# Nanobody side chains at the surface of cystatin-B

This site on cystatin-B poses a mixed chemical problem. Nonpolar side chains on its strands lie close to hydroxyl groups, charged residues, a helix and loops. A binder has to cover the greasy patches while finding partners for the polar groups it shields from water.

All structures and binding outcomes here are computed predictions, not measurements.

Target sequence: MSDVICGGWSKTKKADEQTQKICENVKNQVEKEPQKNYAEFHAVEYRSQVVAGINYLIKVHVGGTNYLHLMVLHELPCNAGQEVVTGVQEHHHKDDPLVPF

Starting nanobody sequence: QVQLVETGGGLVQAGGSLRLSCAASGNTFGILETGWYRQAPGKQRELVAAILSDDNIGYADSVQGRFTISRDNAKNAVYLQMNSLTPEDTAVYFCNAFQMNWDPSYSLEYYWGQGTQVTVSS

Here is the predicted structure of the unmutated complex.
Amino acid sequence: MSDVICGGWSKTKKADEQTQKICENVKNQVEKEPQKNYAEFHAVEYRSQVVAGINYLIKVHVGGTNYLHLMVLHELPCNAGQEVVTGVQEHHHKDDPLVPF
Amino acid sequence: QVQLVETGGGLVQAGGSLRLSCAASGNTFGILETGWYRQAPGKQRELVAAILSDDNIGYADSVQGRFTISRDNAKNAVYLQMNSLTPEDTAVYFCNAFQMNWDPSYSLEYYWGQGTQVTVSS
């Protein structure tokens, strides 16, 4: 079933204060694996999608030439203010396009 | 605090149209993530349509092509235009909104209207 034709992914947009706050809220989830501890965690760009909630696909700068692509879901109706990380792609570069995964 | 008031519900024959309105006080819809939900008797509340603060829009499959969500920032209102209505669209329709801009020590606050009844007769 093509469930989101009118709820497609937005174009890539510059991260804003809200995007950075989403990243800060989920940073602990991204770092749960013991070898992950990011000194920098700066949202750069994002795309949004309406589902049963809001999917965010976020490019996060984590230092030097290293970027993550995060998939974050804000479910509706949801737990008070919590976002859930649903996917992480490591070892991306600054100019890699945000491609839904 | 944001207060939401829905209007525009009522009784309509199948094939007809209705336009629901959601007016907000206390904050502007331009910074709110907004959605319309519906709940039929004995069923769970389900998302019908959403318009995000970044203007991205989505619809449930069951209403796509028939319903249109829009926002008018000058009037601080969000609308749901419902066309080609069927009896399966009968439900209480709720406006929901929230702002993602929050203090890390506080939970997000979700605002709901009281709901407006839509009844579609055969």

Numbering is sequential along each chain and follows no antibody scheme. Each trial is compared with the parent, the best design up to that point.

## CDR2 and CDR3 near the target's N-terminal loop and His74

Trial 1 changes binder glycine 58 to proline and tyrosine 110 to glutamate, and predicted binding is greatly reduced. In the parent, Gly58 grazes target Cys6, Gly7 and Val50, while Tyr110 hydrogen-bonds to target His74. The variant has no reliable pose, so its contacts are unknown. Proline restricts the backbone and glutamate trades a ring for a charge; either could be responsible.

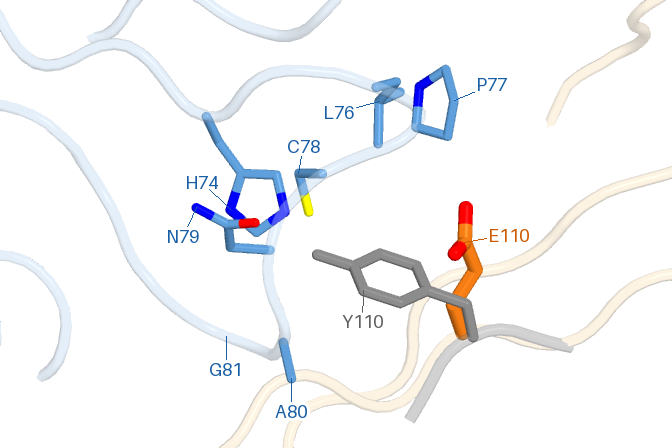
Tyrosine 110 (gray) to glutamate (orange), overlaid on the parent's pose, with target residues including His74 and Leu76 in blue. In every panel, a dashed line is a polar contact in that particular model; a bond that most other predictions lack is treated as absent in the text.

In trial 2, glycine 30 to asparagine with methionine 100 to glutamine is predicted to weaken binding severely. Binder Gly30 has no lasting contact, whereas Met100 rests against target Gln18, Ile22 and His74. The variant cannot be placed with confidence, but a polar amide is plausibly a poor substitute for methionine beside an isoleucine.

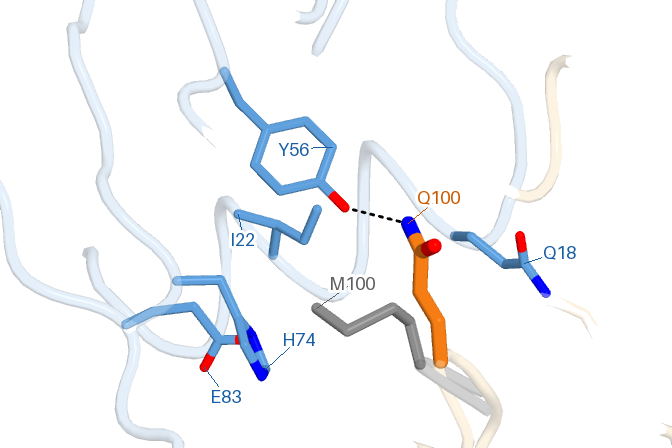
Methionine 100 to glutamine, with target Gln18, Ile22 and His74.

Trial 3 pairs isoleucine 57 to threonine with glycine 58 to alanine, and the modelled interface deteriorates sharply. Both original residues only brush the target around Gly7 and Val50. Such light contacts do not explain why the variant lacks a dependable pose, though glycine's small size or backbone freedom may matter.

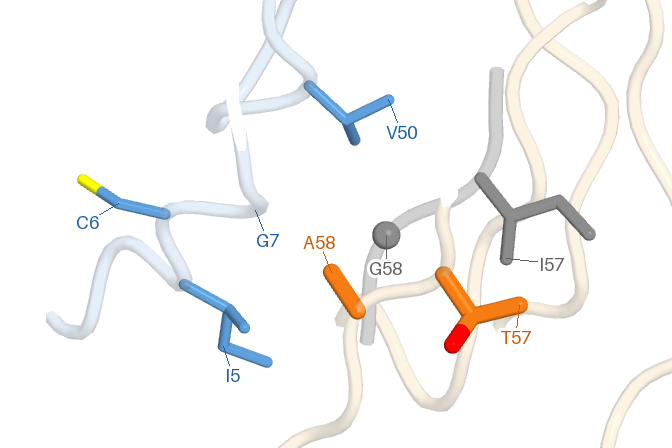
Isoleucine 57 to threonine and glycine 58 to alanine, with target Cys6, Gly7 and Val50.

Trial 4 combines glycine 30 to asparagine, isoleucine 57 to threonine and methionine 100 to glutamine. Predicted binding is much reduced, and the pose is uncertain. As in trial 2, disturbed packing of binder Met100 on the target helix is a reasonable suspect, although that replacement is not isolated.

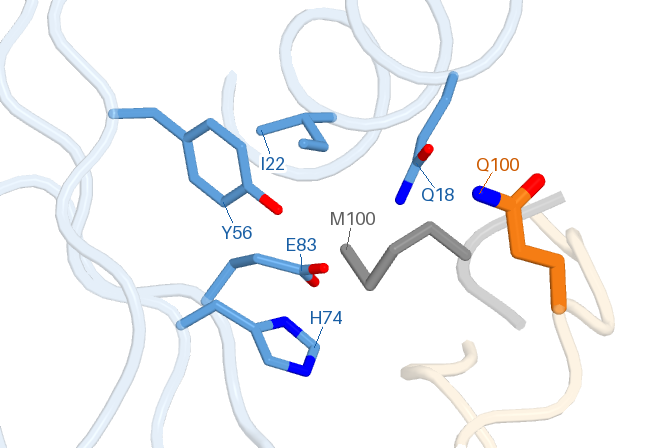
Methionine 100 to glutamine, among target Gln18, Ile22, Tyr56 and His74.

With isoleucine 57 to asparagine and phenylalanine 98 to glutamine in trial 5, the modelled interface deteriorates. Binder Phe98 lies against target His74, but Gln98 only skims target Glu75 and Pro77; binder position 57 stays peripheral. Binder Leu32 gains contact with target Gln18, while binder Ala50 leaves target Val50 and binder Tyr110 loses its bond to His74. The losses may outweigh the gain.

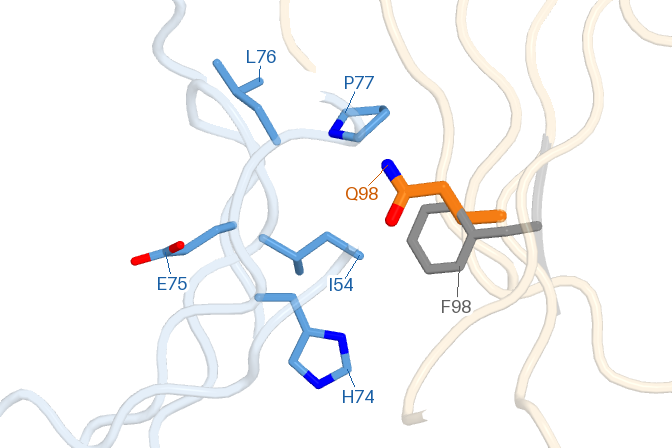
Phenylalanine 98 to glutamine, with target His74, Glu75 and Pro77.

Trial 6 changes glycine 58 to alanine, asparagine 101 to leucine and tyrosine 110 to tryptophan, and is predicted to weaken binding greatly. No clear pose emerges. Binder Asn101 scarcely reaches the target helix, so likelier causes are the lost glycine or the bulky indole, which may not reproduce tyrosine's hydrogen bond to target His74.

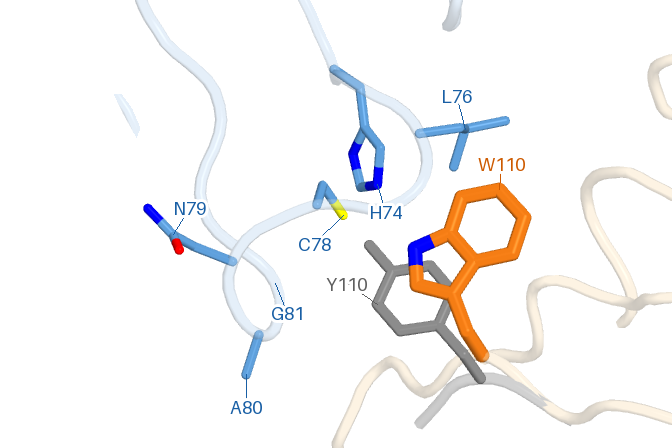
Tyrosine 110 to tryptophan, overlaid on the parent's pose, with target His74, Leu76 and Gly81.

## CDR2 around target Lys13, Ser48 and Val50, with CDR3 alongside

In trial 7, the replacements are asparagine 56 to tryptophan, serine 107 to isoleucine and leucine 108 to isoleucine. The modelled interface deteriorates badly, leaving no trustworthy pose. Binder Asn56 hydrogen-bonds to the backbone of target Gly8 and Ser48 and to the Ser48 hydroxyl, a network that tryptophan probably cannot fit. Binder Ser107 has no steady partner, but Leu108 covers target Gly81 and may also matter.

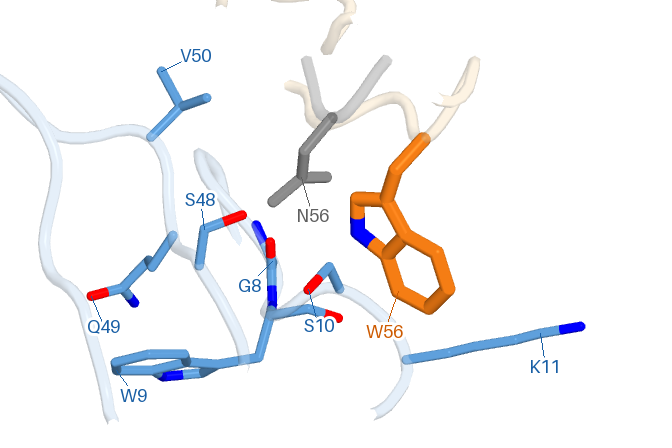
Asparagine 56 to tryptophan, with target Gly8, Ser10 and Ser48.

Trial 8 changes leucine 52 to isoleucine and leucine 108 to serine, and predicted binding is strongly reduced. Binder Leu52 sits on target Val50 and Ile54. With the variant's pose unresolved, one can only infer that branching nearer the backbone spoils this fit, or that serine offers too little surface to target Gly81.

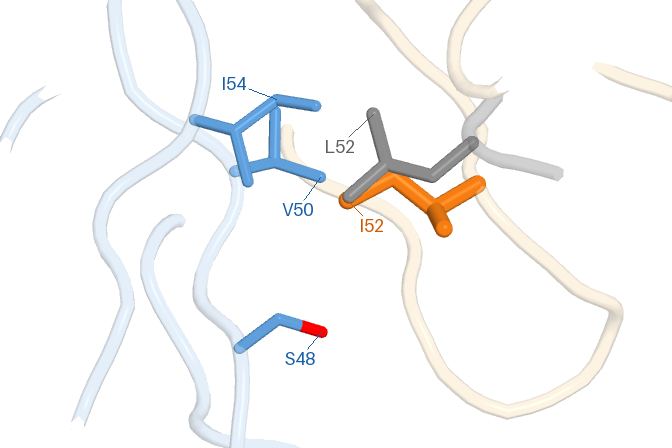
Leucine 52 to isoleucine, with target Ser48, Val50 and Ile54.

Aspartate 54 to threonine and phenylalanine 98 to leucine, in trial 9, are predicted to weaken binding sharply. Binder Asp54 forms a salt bridge and a backbone hydrogen bond with target Lys13, and also bonds to target Tyr46 and Ser48. The variant has no settled pose. Neutral threonine cannot keep the salt bridge, which suggests a cause without excluding the lost phenyl ring.

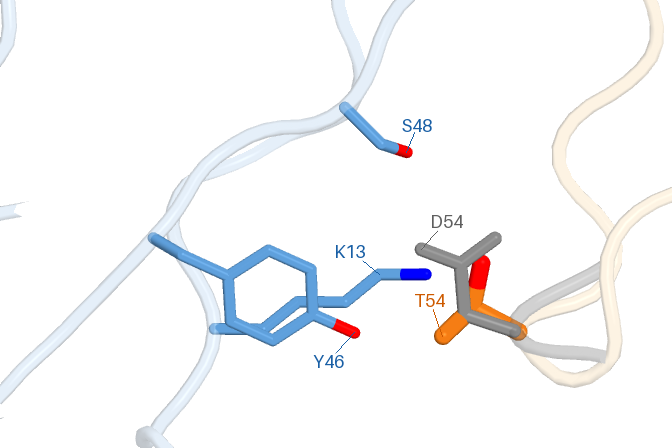
Aspartate 54 to threonine, overlaid on the parent's pose, with target Lys13, Tyr46 and Ser48.

Trial 10 brings together alanine 50 to valine, aspartate 54 to valine and tryptophan 102 to serine. Predicted binding is greatly reduced, and the nanobody's placement is doubtful. A valine at binder position 54 offers neither charge nor side-chain hydrogen bonds. The contacts of binder Ala50 with target Val50 and binder Trp102 with target Asn25 could suffer too.

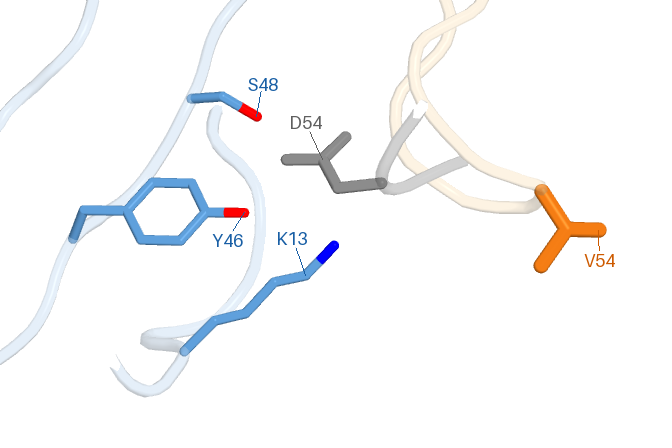
Aspartate 54 to valine, overlaid on the parent's pose, with target Lys13, Tyr46 and Ser48.

When trial 11 changes aspartate 54 to glycine and serine 107 to asparagine, the modelled interface deteriorates severely. No pose is reliable. Since binder Ser107 makes no persistent contact, the simplest reading is that target Lys13, Tyr46 and Ser48 lose their carboxylate partner.

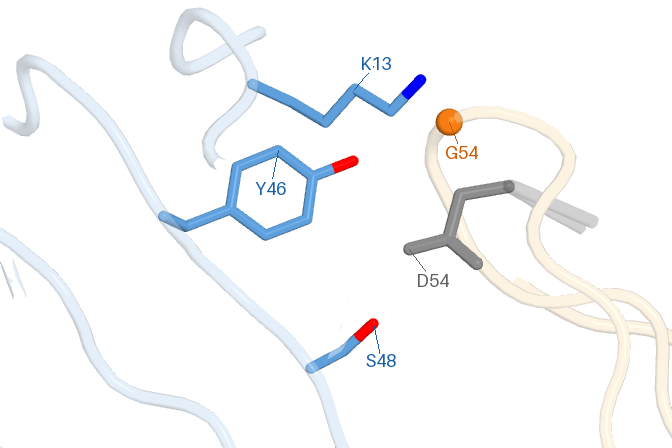
Aspartate 54 to glycine, with target Lys13, Tyr46 and Ser48.

Trial 12 changes asparagine 56 to serine, tyrosine 59 to valine and methionine 100 to leucine; predicted binding is much reduced. Serine may be too short to bridge target Gly8 and Ser48, and branched leucine may suit the helix less than flexible methionine. Binder Tyr59 only grazes target Cys6 in the parent. The variant's uncertain pose cannot separate these effects.

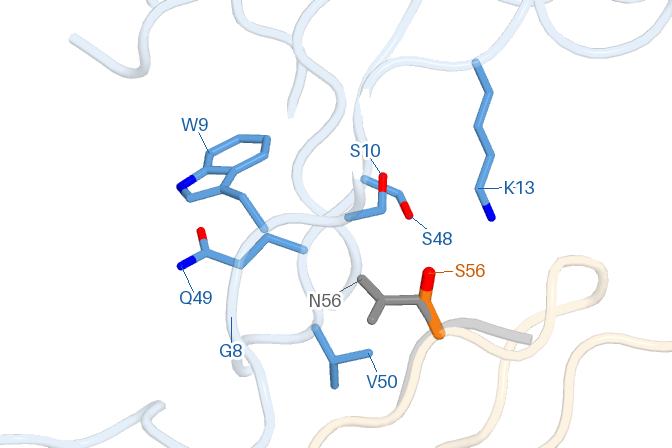
Asparagine 56 to serine, overlaid on the parent's pose, with target Gly8, Ser10 and Ser48.

In trial 13, glycine 58 to serine with tyrosine 110 to phenylalanine is predicted to weaken binding greatly. Phenylalanine keeps the ring but lacks the hydroxyl for bonding to target His74, while serine adds bulk near target Gly7. Either small change might account for the absence of a clear pose.

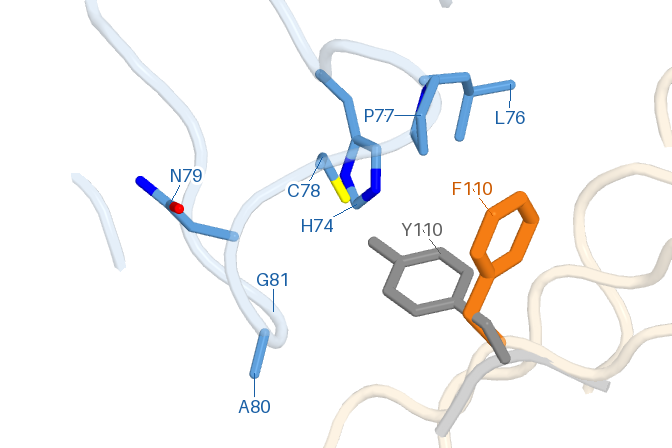
Tyrosine 110 to phenylalanine, overlaid on the parent's pose, with target His74 and Leu76.

Trial 14 pairs aspartate 54 to proline with phenylalanine 98 to isoleucine, and the modelled interface deteriorates sharply. The new contacts cannot be read with confidence. Proline removes the charge facing target Lys13 and may distort CDR2, although altered packing at target His74 could contribute.

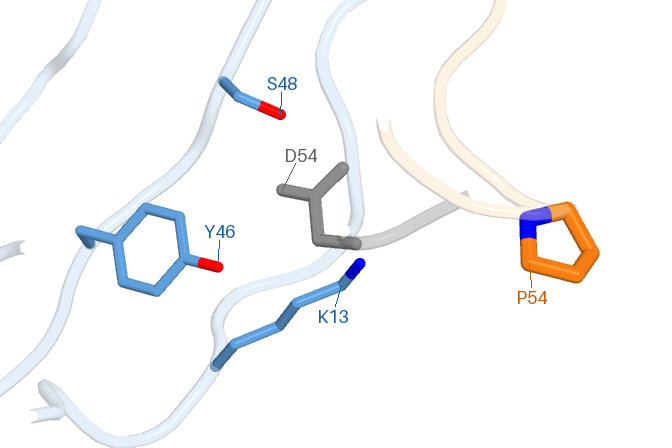
Aspartate 54 to proline, overlaid on the parent's pose, with target Lys13, Tyr46 and Ser48.

After isoleucine 31 to valine and glycine 58 to isoleucine in trial 15, predicted binding is strongly reduced, with no dependable pose. Binder Ile31 has no stable contact, which points toward position 58. Every variant with a side chain there fares poorly, suggesting tight space or a backbone shape that needs glycine, though each carries other replacements.

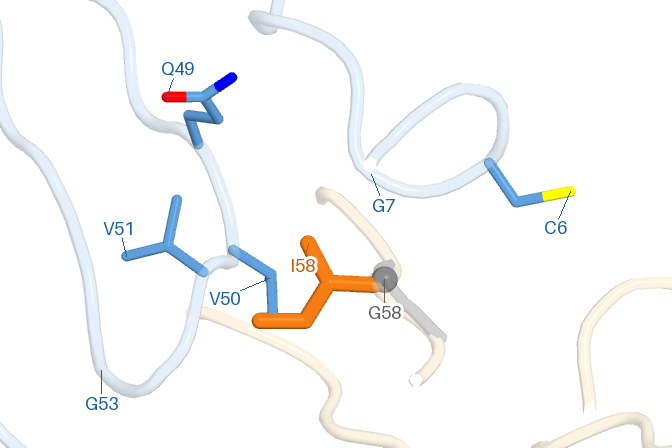
Glycine 58 to isoleucine, overlaid on the parent's pose, with target Cys6, Gly7 and Val50.

## CDR1 and CDR3 between the target helix and Ile54

Trial 16 changes threonine 34 to isoleucine, isoleucine 57 to threonine and phenylalanine 98 to leucine. The modelled interface improves greatly, and all three pass into the new parent. Their own contacts explain little: binder Ile34, like Thr34, has no steady partner, Thr57 remains peripheral, and Leu98 trades packing on target His74 for a light touch on target Ile54.

Elsewhere, binder Trp102 gains packing on target Glu17 and Lys21, perhaps reflecting better seating against the helix. Binder Leu32 also meets target Gln18 and binder Ala50 leaves target Val50, but both shifts occur in trial 5 too. Thr57 and Leu98 each appear in earlier, poorer variants, so an indirect effect of Ile34 is plausible but unproven.

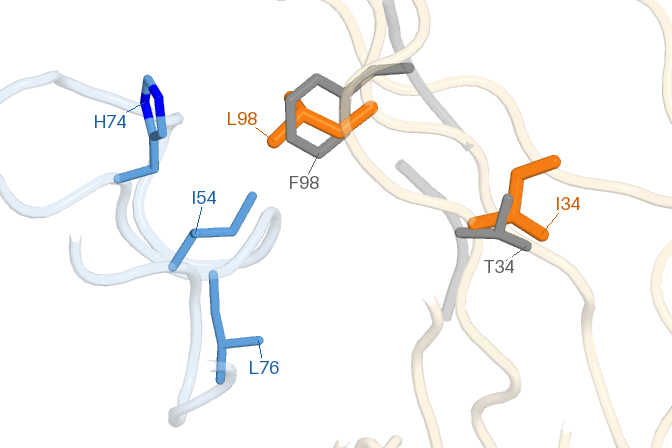
Phenylalanine 98 to leucine and threonine 34 to isoleucine, with target Ile54, His74 and Leu76.

In trial 17, leucine 32 to lysine and leucine 108 to histidine are predicted to weaken binding severely. In the parent, Leu32 lies against target Gln18 and His74, and Leu108 against target His74 and Glu83. The lysine adds a salt bridge to target Asp16 and a hydrogen bond to Gln18, and the histidine bonds to Glu83. However, binder Trp102 and Tyr106 lose packing on target Lys21, and Tyr106 on target Asn25. The new polar bonds apparently fail to compensate.

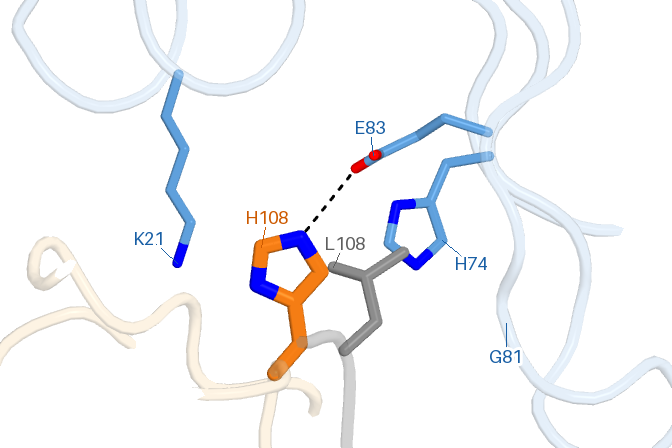
Leucine 108 to histidine, with target Lys21, His74 and Glu83.

Trial 18 changes glycine 30 to arginine, leucine 32 to serine and serine 53 to phenylalanine, and predicted binding is greatly reduced. Binder Arg30 gains a salt bridge with target Glu17. Binder Ser32 hydrogen-bonds to target Gln18 but gives up leucine's packing, while Phe53 loses serine's bond to Gln18 and makes only glancing contacts. Together with trial 17, this suggests that binder position 32 needs nonpolar bulk.

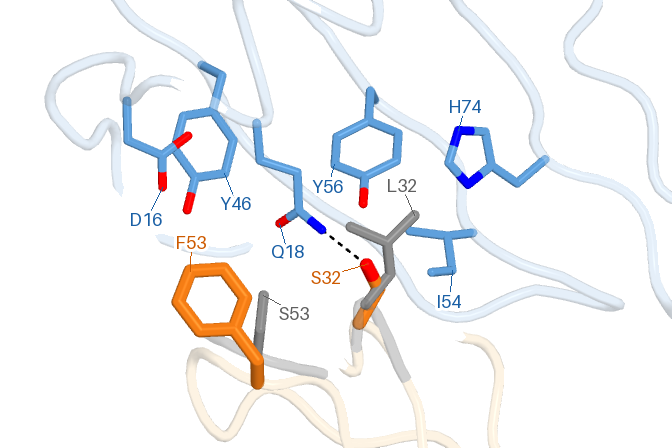
Leucine 32 to serine and serine 53 to phenylalanine, with target Asp16, Gln18, Tyr46 and His74.

With glycine 30 to asparagine and glutamate 33 to methionine in trial 19, predicted binding is improved, and both are kept. Binder Asn30 hydrogen-bonds to target Gln18, which glycine only brushes. Binder Met33 retains glutamate's contact with target Ile54 and extends to target Leu76, plausibly suiting these nonpolar neighbours better than a charge does. Neither replacement is isolated. The gain comes despite binder Tyr59 losing a backbone bond with target Cys6, and binder Tyr110 losing a bond to the target Glu75 backbone and packing on Gly81.

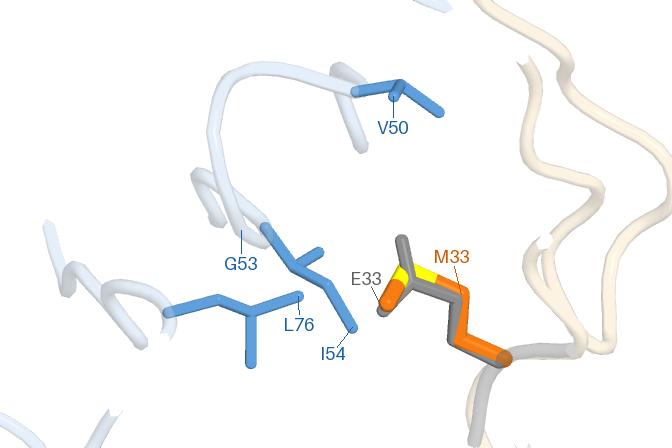
Glutamate 33 to methionine, with target Val50, Ile54 and Leu76.

## The whole interface

The best design comes from trial 19 and carries Asn30, Met33, Ile34, Thr57 and Leu98. Its interface is modelled with confidence, and predicted binding is greatly improved over the start.

Final nanobody sequence: QVQLVETGGGLVQAGGSLRLSCAASGNTFNILMIGWYRQAPGKQRELVAAILSDDNTGYADSVQGRFTISRDNAKNAVYLQMNSLTPEDTAVYFCNALQMNWDPSYSLEYYWGQGTQVTVSS

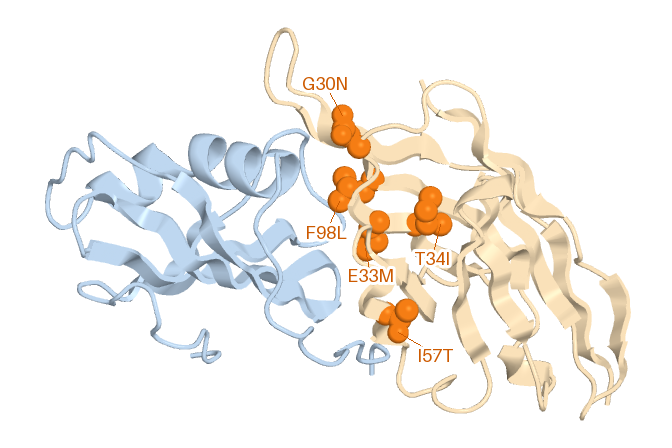
The final complex, with cystatin-B pale blue, the nanobody pale orange and side chains that differ from the start as orange spheres.

The predictions favor a compact polar anchor in CDR2: aspartate at binder position 54 for target Lys13, Tyr46 and Ser48, and asparagine at 56 for target Gly8 and Ser48. Beside it, they favor nonpolar side chains, with binder Leu52 and Met33 covering target Val50, Ile54 and Leu76.

Along the target helix, the favored design packs with binder Leu32, Met100, Trp102 and Tyr106, while the small polar Asn30 and Ser53 bond to target Gln18. Target His74 is flanked by binder Leu98 and Leu108 and hydrogen-bonds to binder Tyr110. Framework residues 60 to 62 also engage target Asp3 and Val4.

Because replacements always come in groups, these preferences remain inferences. The predictions argue against disturbing binder Asp54 or Asn56, adding a side chain at 58, replacing Tyr110, or making positions 32, 100 and 108 polar, even where a new salt bridge or hydrogen bond is on offer.